A binder for this site on peptide methionine sulfoxide reductase MsrA from Alphaproteobacteria has a mixed surface to cover. A helix, a loop and a strand present nonpolar side chains, acids, lysines and exposed backbone close together, so covering the greasy parts also means accommodating their polar neighbours. All structures here were predicted, and every outcome was computed from their interfaces rather than measured.

The target sequence was: MERAIFAGGCFWCTEAYFLRLDGVNSVSPGYIGGNIENPTYEMICTGNTGHVEAIEINFDSKKISYMNLLEVFFDTHDPTQVDGQGNDIGSQYMSVIFYTNEKQKKQAASYIEKIFNSFKDPIVTKIYSEKPFYMAEDYHKNYFNNNMSQPYCKIIIEPKYKKFINKYELLLKK

The starting design, a helical minibinder of 63 residues, was: MEPEEMTIEQLEEVIDLNKRQIARLIEDAIEQPEDKELYEWMYNYRTKVLGELIAEYEKKVNQ

Folding the sequences together gives this model.
């Protein structure tokens, strides 16, 4: 089992995609990258903690590759937005990859260079070494699937989720 | 798309994009000195690509 850590905006949205991938054993929403220990969601929402909303993925590298995870990550958020993600403004929504080993570091950098010319603005995704990961409060776990009628989930996440499902059909859990 | 297949306008856009990315990679190298070798690899690669784009741009504008 290998770990991957991605920040691509609101972790409800990011979580929803990766939960569906075959070879992904668990996805945990959390906070990472700042200096405050054991932060709460309320603290993160100030945008002043240095933490980003992220997911930690446990995956079977024999079933799904880190490169497949990178493809999904970059395809499911805007890696060129500096001040947040979509309408979610704040540093807690920054695009970040936290690598857990040297191979992941090299693969992330190489993937960015591979896809760079498909964007109209610079890719601003940061590549950092792994930091302490703080699990989000339990009510955030599997939020999209448990709260589909909530306006953010219905208006923002669901349309993107449906496109993801259609595009990545061959990589999905049955 | 290869540089030879691009219009002058497309080359201008991609040249600008590459210059802006190089500037960000330089900033990243300064902010993360522990990852200096990674960012040096990335901006060296980008600088090589930029050189190829500029060469094609100059070739087209001199026709």
């Amino acid at each position: 089992m290998e770990r991957a850590i991605f920040a691509g905006g609101c972790f409800w949205c990011t979580e929803a995609y990766f939960l569906r991938l075959d070879g992904v054993n668990s996805v945990s929403p959390g906070y990472i990258g700042g200096n405050i220990e054991n932060p709460t969601y309320e603290m993160i929402c100030t945008g002043n903690t240095g933490h980003v909303e992220a997911i930690e993925i446990n995956f079977d590298s024999k079933k799904i590759s880190y490169m497949n995870l990178l493809e999904v990550f970059f395809d499911t958020h805007d890696p060129t937005q500096v001040d947040g993600q979509g309408n979610d403004i704040g540093s807690q929504y920054m695009s970040v990859i936290f690598y857990t080993n040297e191979k992941q570091k090299k693969q992330a950098a190489s993937y960015i260079e591979k896809i760079f010319n498909s964007f109209k603005d610079p890719i601003v995704t940061k590549i950092y070494s792994e930091k302490p990961f703080y699990m989000a409060e339990d009510y955030h776990k599997n939020y999209f699937n448990n709260n589909m009628s909530q306006p953010y989930c219905k208006i923002i996440i669901e349309p993107k989720y449906k496109k993801f499902i259609n595009k990545y059909e061959l990589l999905l859990k049955k | 798309m290869e540089p030879e297949e691009m219009t002058i306008e497309q080359l201008e856009e991609v040249i600008d994009l590459n210059k802006r990315q190089i500037a960000r990679l330089i900033e990243d190298a300064i902010e993360q000195p522990e990852d200096k070798e990674l960012y040096e690899w990335m901006y060296n690669y980008r600088t090589k690509v930029l050189g190829e784009l500029i060469a094609e741009y100059e070739k087209k504008v001199n026709q």

Each variant was compared with its parent, the best design up to that point. The first edit, L17R, replaced a leucine in the binder's first helix that rested against the target's Phe116, Lys120, Asp121 and Pro122. The predicted effect was negative. The variant could not be placed reliably on the target, though a long, charged side chain may simply have suited this spot less than leucine.

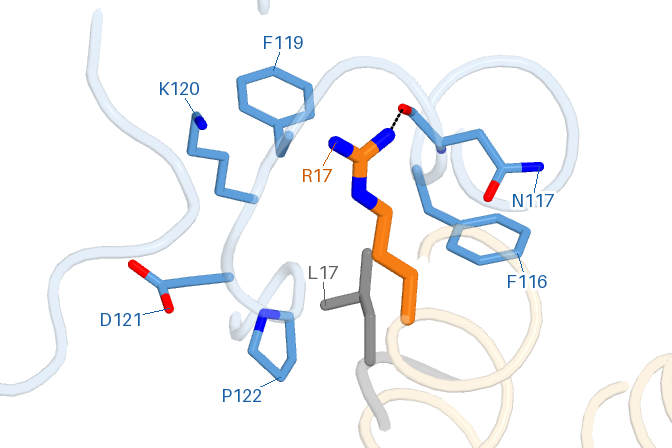
L17R beside target Phe116, Lys120, Asp121 and Pro122, with the old side chain in gray, the new one in orange and target residues in blue. Dashes in these pictures mark polar contacts in a single prediction; the text follows the consensus of the predictions, so the two can differ.

Asp35, in the loop between the binder's helices, hydrogen-bonded to target Tyr99 and lay against target Lys105, forming a salt bridge with it. D35W gave a far poorer predicted binder, with no dependable binding geometry. Tryptophan cannot supply the negative charge, and its bulk was probably hard to house.

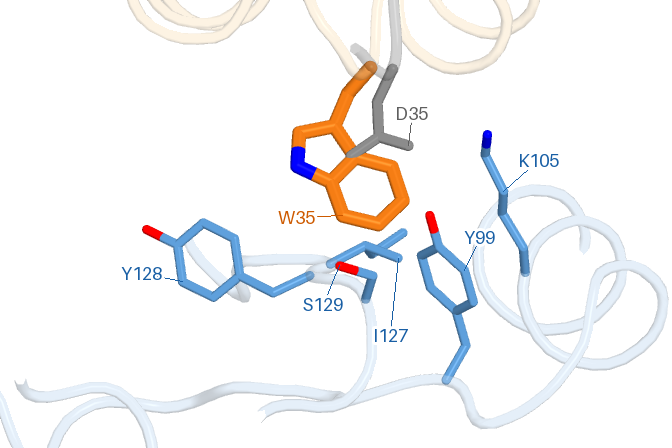
D35W laid onto the parent's pose, near target Tyr99, Lys105 and Ile127.

D35S exchanged the same partner of target Tyr99 and Lys105 for a small hydroxyl side chain. The predicted effect was negative, and the new contacts were uncertain. Since both a small and a large neutral residue fell short, the carboxylate itself likely mattered.

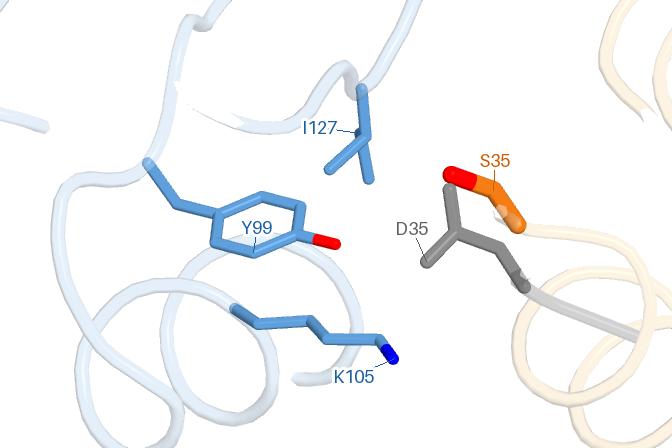
D35S with target Tyr99, Lys105 and Ile127.

In the first helix, R20W removed an arginine that paired with target Asp121 and leaned on Pro122. The predicted effect was strongly negative. No trustworthy complex emerged, but trading a flexible salt-bridge partner for a rigid, neutral ring was a plausible cause.

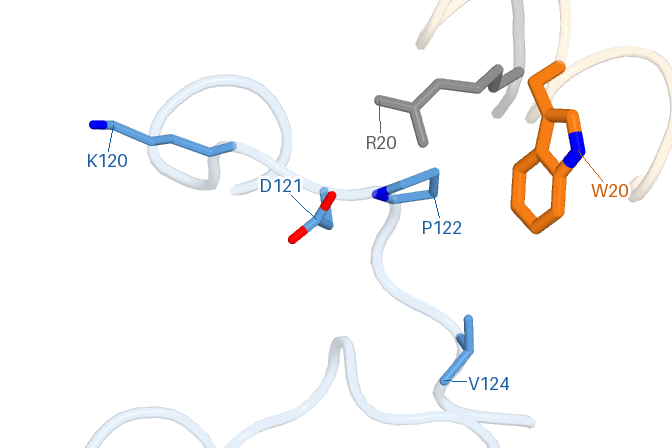
R20W with target Lys120, Asp121, Pro122 and Val124.

The binder's loop residue Gln32 hydrogen-bonded to the backbone of target Ile127 and touched Tyr128. With Q32D, the design became a poorer predicted binder. Its placement was unclear; a short, charged side chain may have been costly to strip of water beside the strand.

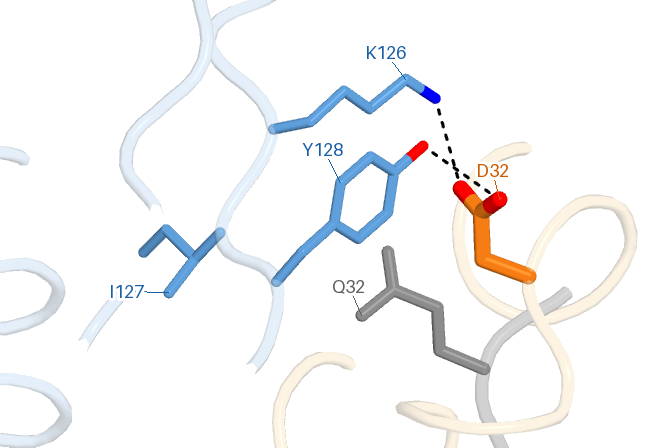
Q32D next to target Lys126, Ile127 and Tyr128.

Q21M altered a first-helix glutamine that sat against target Phe116 and Pro122 and hydrogen-bonded to the backbone of Ile123. The predicted effect was negative, and the model settled on no reliable arrangement. Methionine perhaps gave up the hydrogen bond without fitting well enough to compensate.

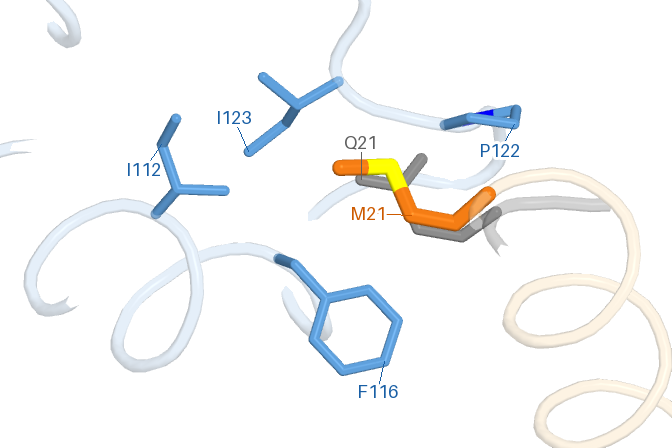
Q21M among target Ile112, Phe116, Pro122 and Ile123.

Q32V put a small, branched residue in place of the glutamine that contacted target Ile127 and Tyr128. Predicted binding was about unchanged, and the edit was not kept. Val32 lost the backbone hydrogen bond but still touched Tyr128, while binder Glu34 gained a salt bridge to target Lys131 and binder Asp35 settled against target Tyr99. These gains may have offset the loss.

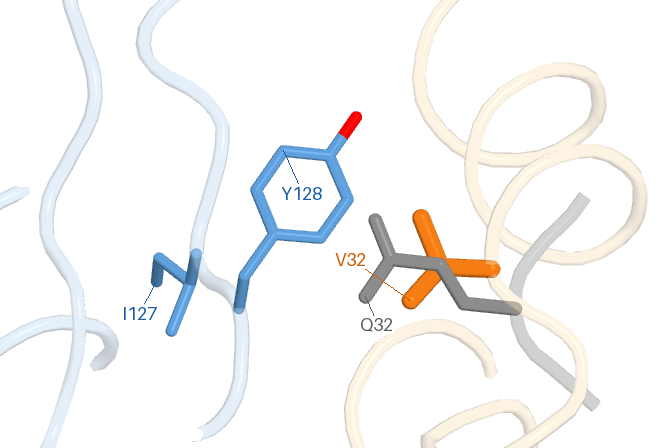
Q32V beside target Ile127 and Tyr128.

Q32M replaced that same glutamine, with its contacts to target Ile127 and Tyr128, by a long nonpolar chain. This variant was a poorer predicted binder and had no well-defined pose. Valine had managed without the hydrogen bond, so methionine's length or flexibility was the likelier problem.

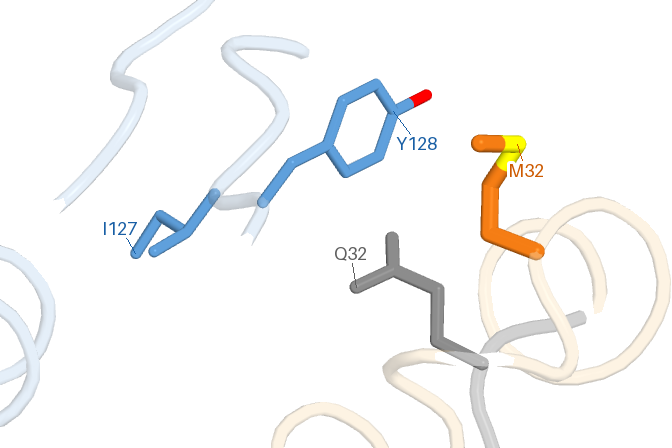
Q32M beside target Ile127 and Tyr128.

On the binder's second helix, Trp41 covered Ala109, Ser110 and Glu113 of the target helix. The predicted effect of W41K was negative. Its contacts could not be assigned, but any attraction between lysine and Glu113 apparently failed to replace the broad surface of the ring.

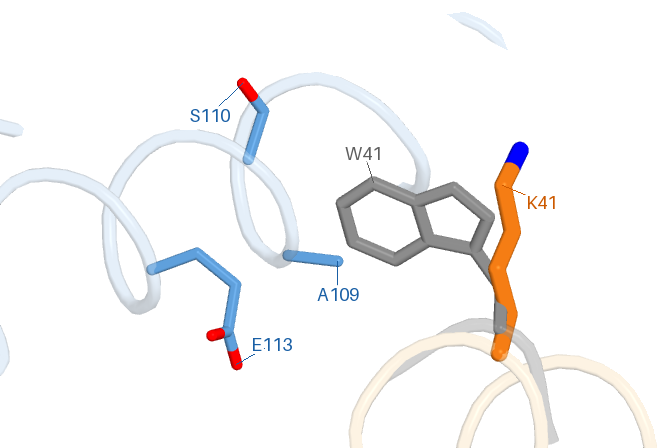
W41K facing target Ala109, Ser110 and Glu113.

One turn along, Y45N shortened a tyrosine whose only partner was target Glu113. The result was a better predicted binder, which became the parent. Asn45 only grazed Glu113, and binder Leu17 lost contact with target Phe116. These contacts did not explain the gain, although a small polar residue might have left the glutamate better hydrated.

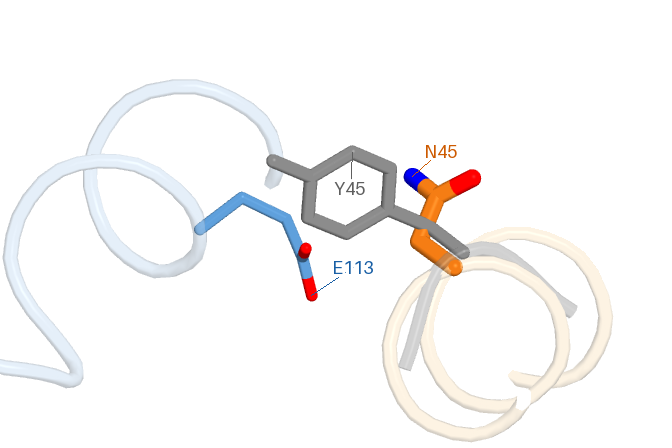
Y45N with target Glu113.

On this new parent, R20Q neutralized the arginine that engaged target Asp121 and Pro122. The predicted effect was negative. Gln20 still lay on Pro122, and binder Leu17 regained target Phe116, but the salt bridge was gone. Together with R20W, this suggested that the position needed its positive charge.

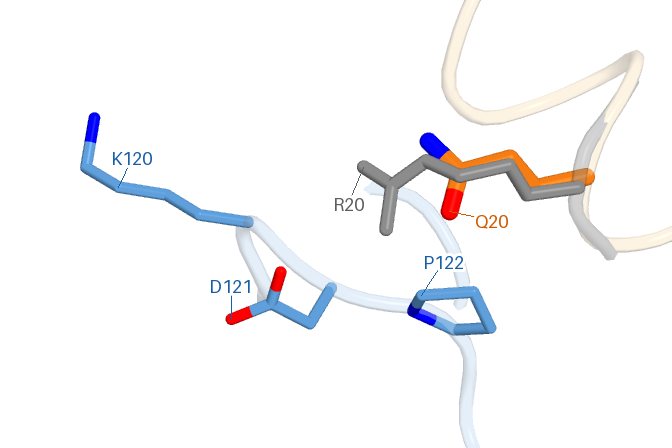
R20Q near target Lys120, Asp121 and Pro122.

D28N turned a first-helix aspartate, salt-bridged to target Lys126, into its amide. The predicted effect was roughly neutral, so Asp28 stayed. Asn28 made only glancing contact with the lysine. Binder Glu31 also paired with Lys126, which may have made this bridge dispensable.

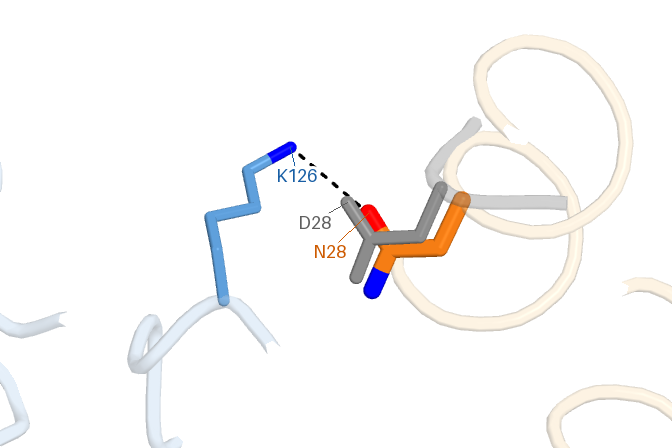
D28N with target Lys126.

L17R was then made in the Y45N background, where the leucine touched target Asp121 and Pro122. It was again a poorer predicted binder than its parent. Arg17 gave up those contacts for a hydrogen bond to the backbone of target Asn117, while binder Asn18 and Arg46 gained packing against target Phe116 and Glu113, respectively. Leucine's fit against the loop seemed to be worth more.

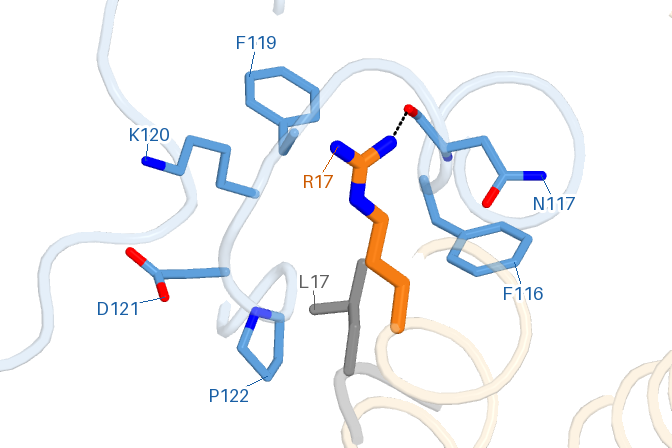
L17R with target Phe116, Asn117, Asp121 and Pro122.

Arg46, on the second helix, formed a salt bridge with target Glu113 and rested on Phe116. For R46K, the predicted effect was negative. Lys46 kept the Phe116 contact but not the bridge; binder Trp41 also lost touch with Glu113, while binder Asn18 picked up Phe116. Charge alone was apparently insufficient without the reach and forked shape of arginine.

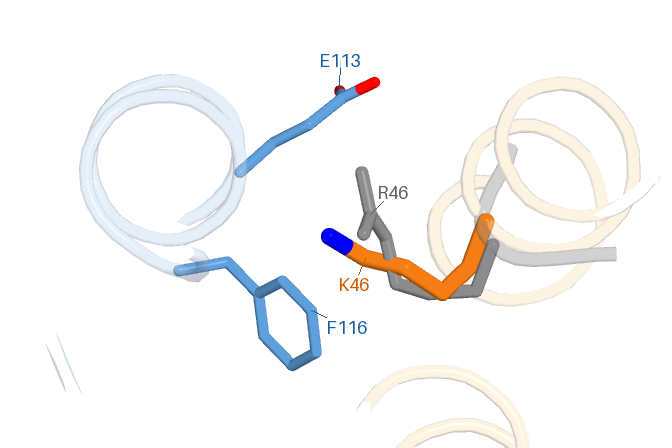
R46K beside target Glu113 and Phe116.

Q21I replaced the glutamine that touched target Phe116 and Pro122 and bonded to the Ile123 backbone. This variant was a far better predicted binder and became the parent, carrying Y45N with it. Ile21 kept both packing partners without the hydrogen bond, binder Leu25 now reached Phe116, and binder Arg46 gained a hydrogen bond to target Asn117. A compact, branched side chain probably seated this nonpolar patch better than glutamine or flexible methionine, although methionine had been tested on a different parent.

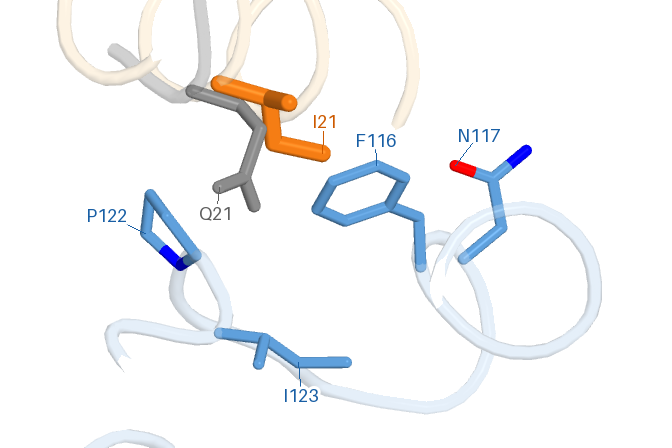
Q21I among target Phe116, Asn117, Pro122 and Ile123.

D16E lengthened a first-helix aspartate that had no consistent contact with the target. Predicted binding stayed about level, and the parent was retained. Glu16 found no steady partner either, as one might expect of a conservative edit outside the interface.

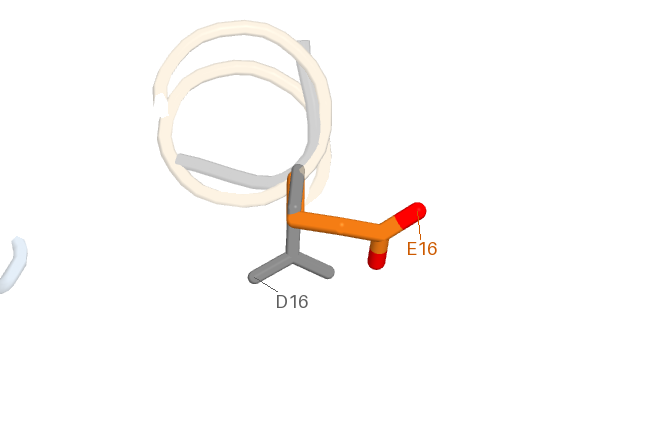
D16E, with no target residue close enough to be drawn.

I21Y introduced a phenol ring where isoleucine met target Phe116 and Pro122. The predicted effect was strongly negative. Tyr21 touched both, and binder Leu17 gained Phe116, but the binder lost Leu25's contact with Phe116, Asn18's hydrogen bond to target Asn117 and Asp35's packing against target Lys105. Such scattered losses suggested that the ring had shifted the whole binder.

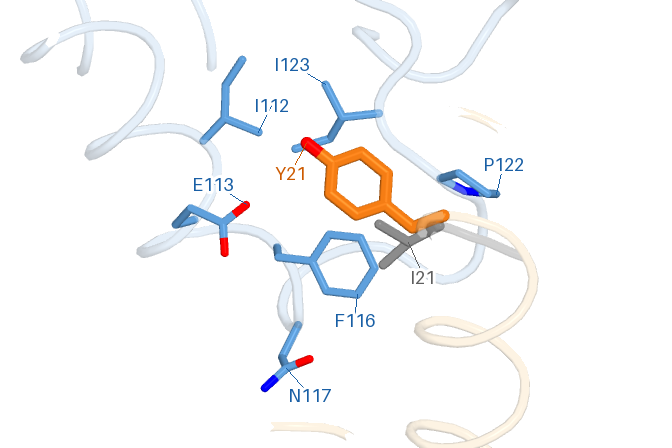
I21Y surrounded by target Ile112, Phe116, Asn117 and Pro122.

I21F placed a ring without the hydroxyl at the same contact with target Phe116 and Pro122. It too was a far poorer predicted binder. Phe21 retained only Pro122, and binder Leu17 and Asn18 met Phe116 in place of Leu25. The bond from Asn18 to target Asn117 disappeared, as did the contact of binder Arg24 with target Val124. With both aromatics faring badly, size and shape were likelier culprits than tyrosine's hydroxyl.

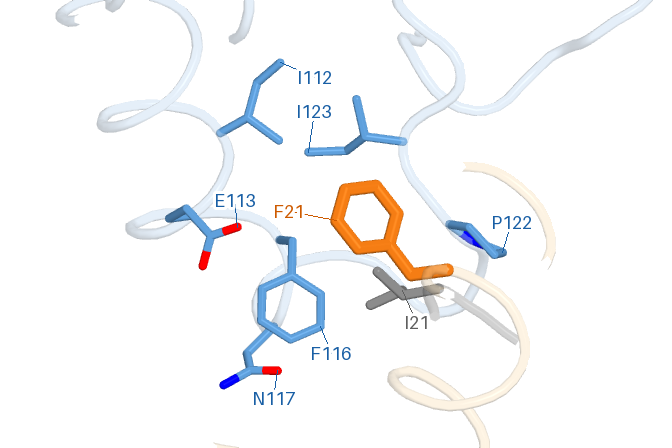
I21F surrounded by target Ile112, Phe116, Asn117 and Pro122.

The best design overall carried Q21I and Y45N. It was a far better predicted binder than the start, with a confidently modelled interface, and its sequence was: MEPEEMTIEQLEEVIDLNKRIIARLIEDAIEQPEDKELYEWMYNNRTKVLGELIAEYEKKVNQ

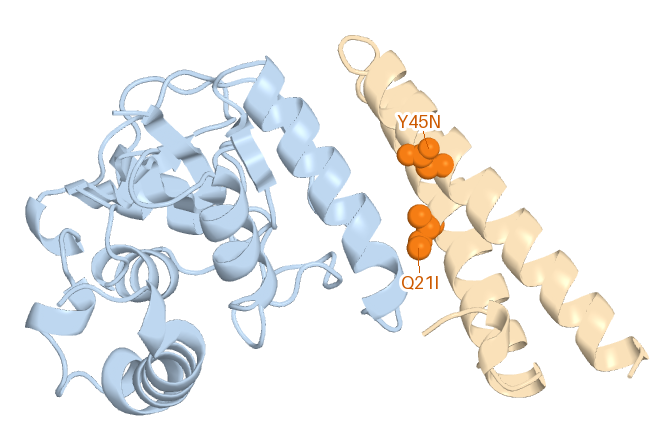
The final complex, with the target in pale blue, the binder in pale orange and the side chains changed by Q21I and Y45N as orange spheres.

For this target, the predictions favored compact aliphatic side chains over its Phe116 and Pro122 patch, above all binder Ile21, flanked by Leu17 and Leu25. Around that patch they favored specific charged partners: binder Arg20 for target Asp121, binder Arg46 for target Glu113, and binder Asp35 for target Lys105 and Tyr99. Along the target helix they preferred the binder's broad Trp41 and small, polar Asn45. Binder Leu38, Tyr39 and Met42 also made contacts but were never varied.

There was some latitude at binder positions 16 and 28, and position 32 accepted glutamine or valine but not aspartate or methionine. The predictions argued against aromatic rings or methionine at 21, positive residues in place of Leu17 or Trp41, removing the charge at 20 or 35, and treating lysine as a stand-in for Arg46.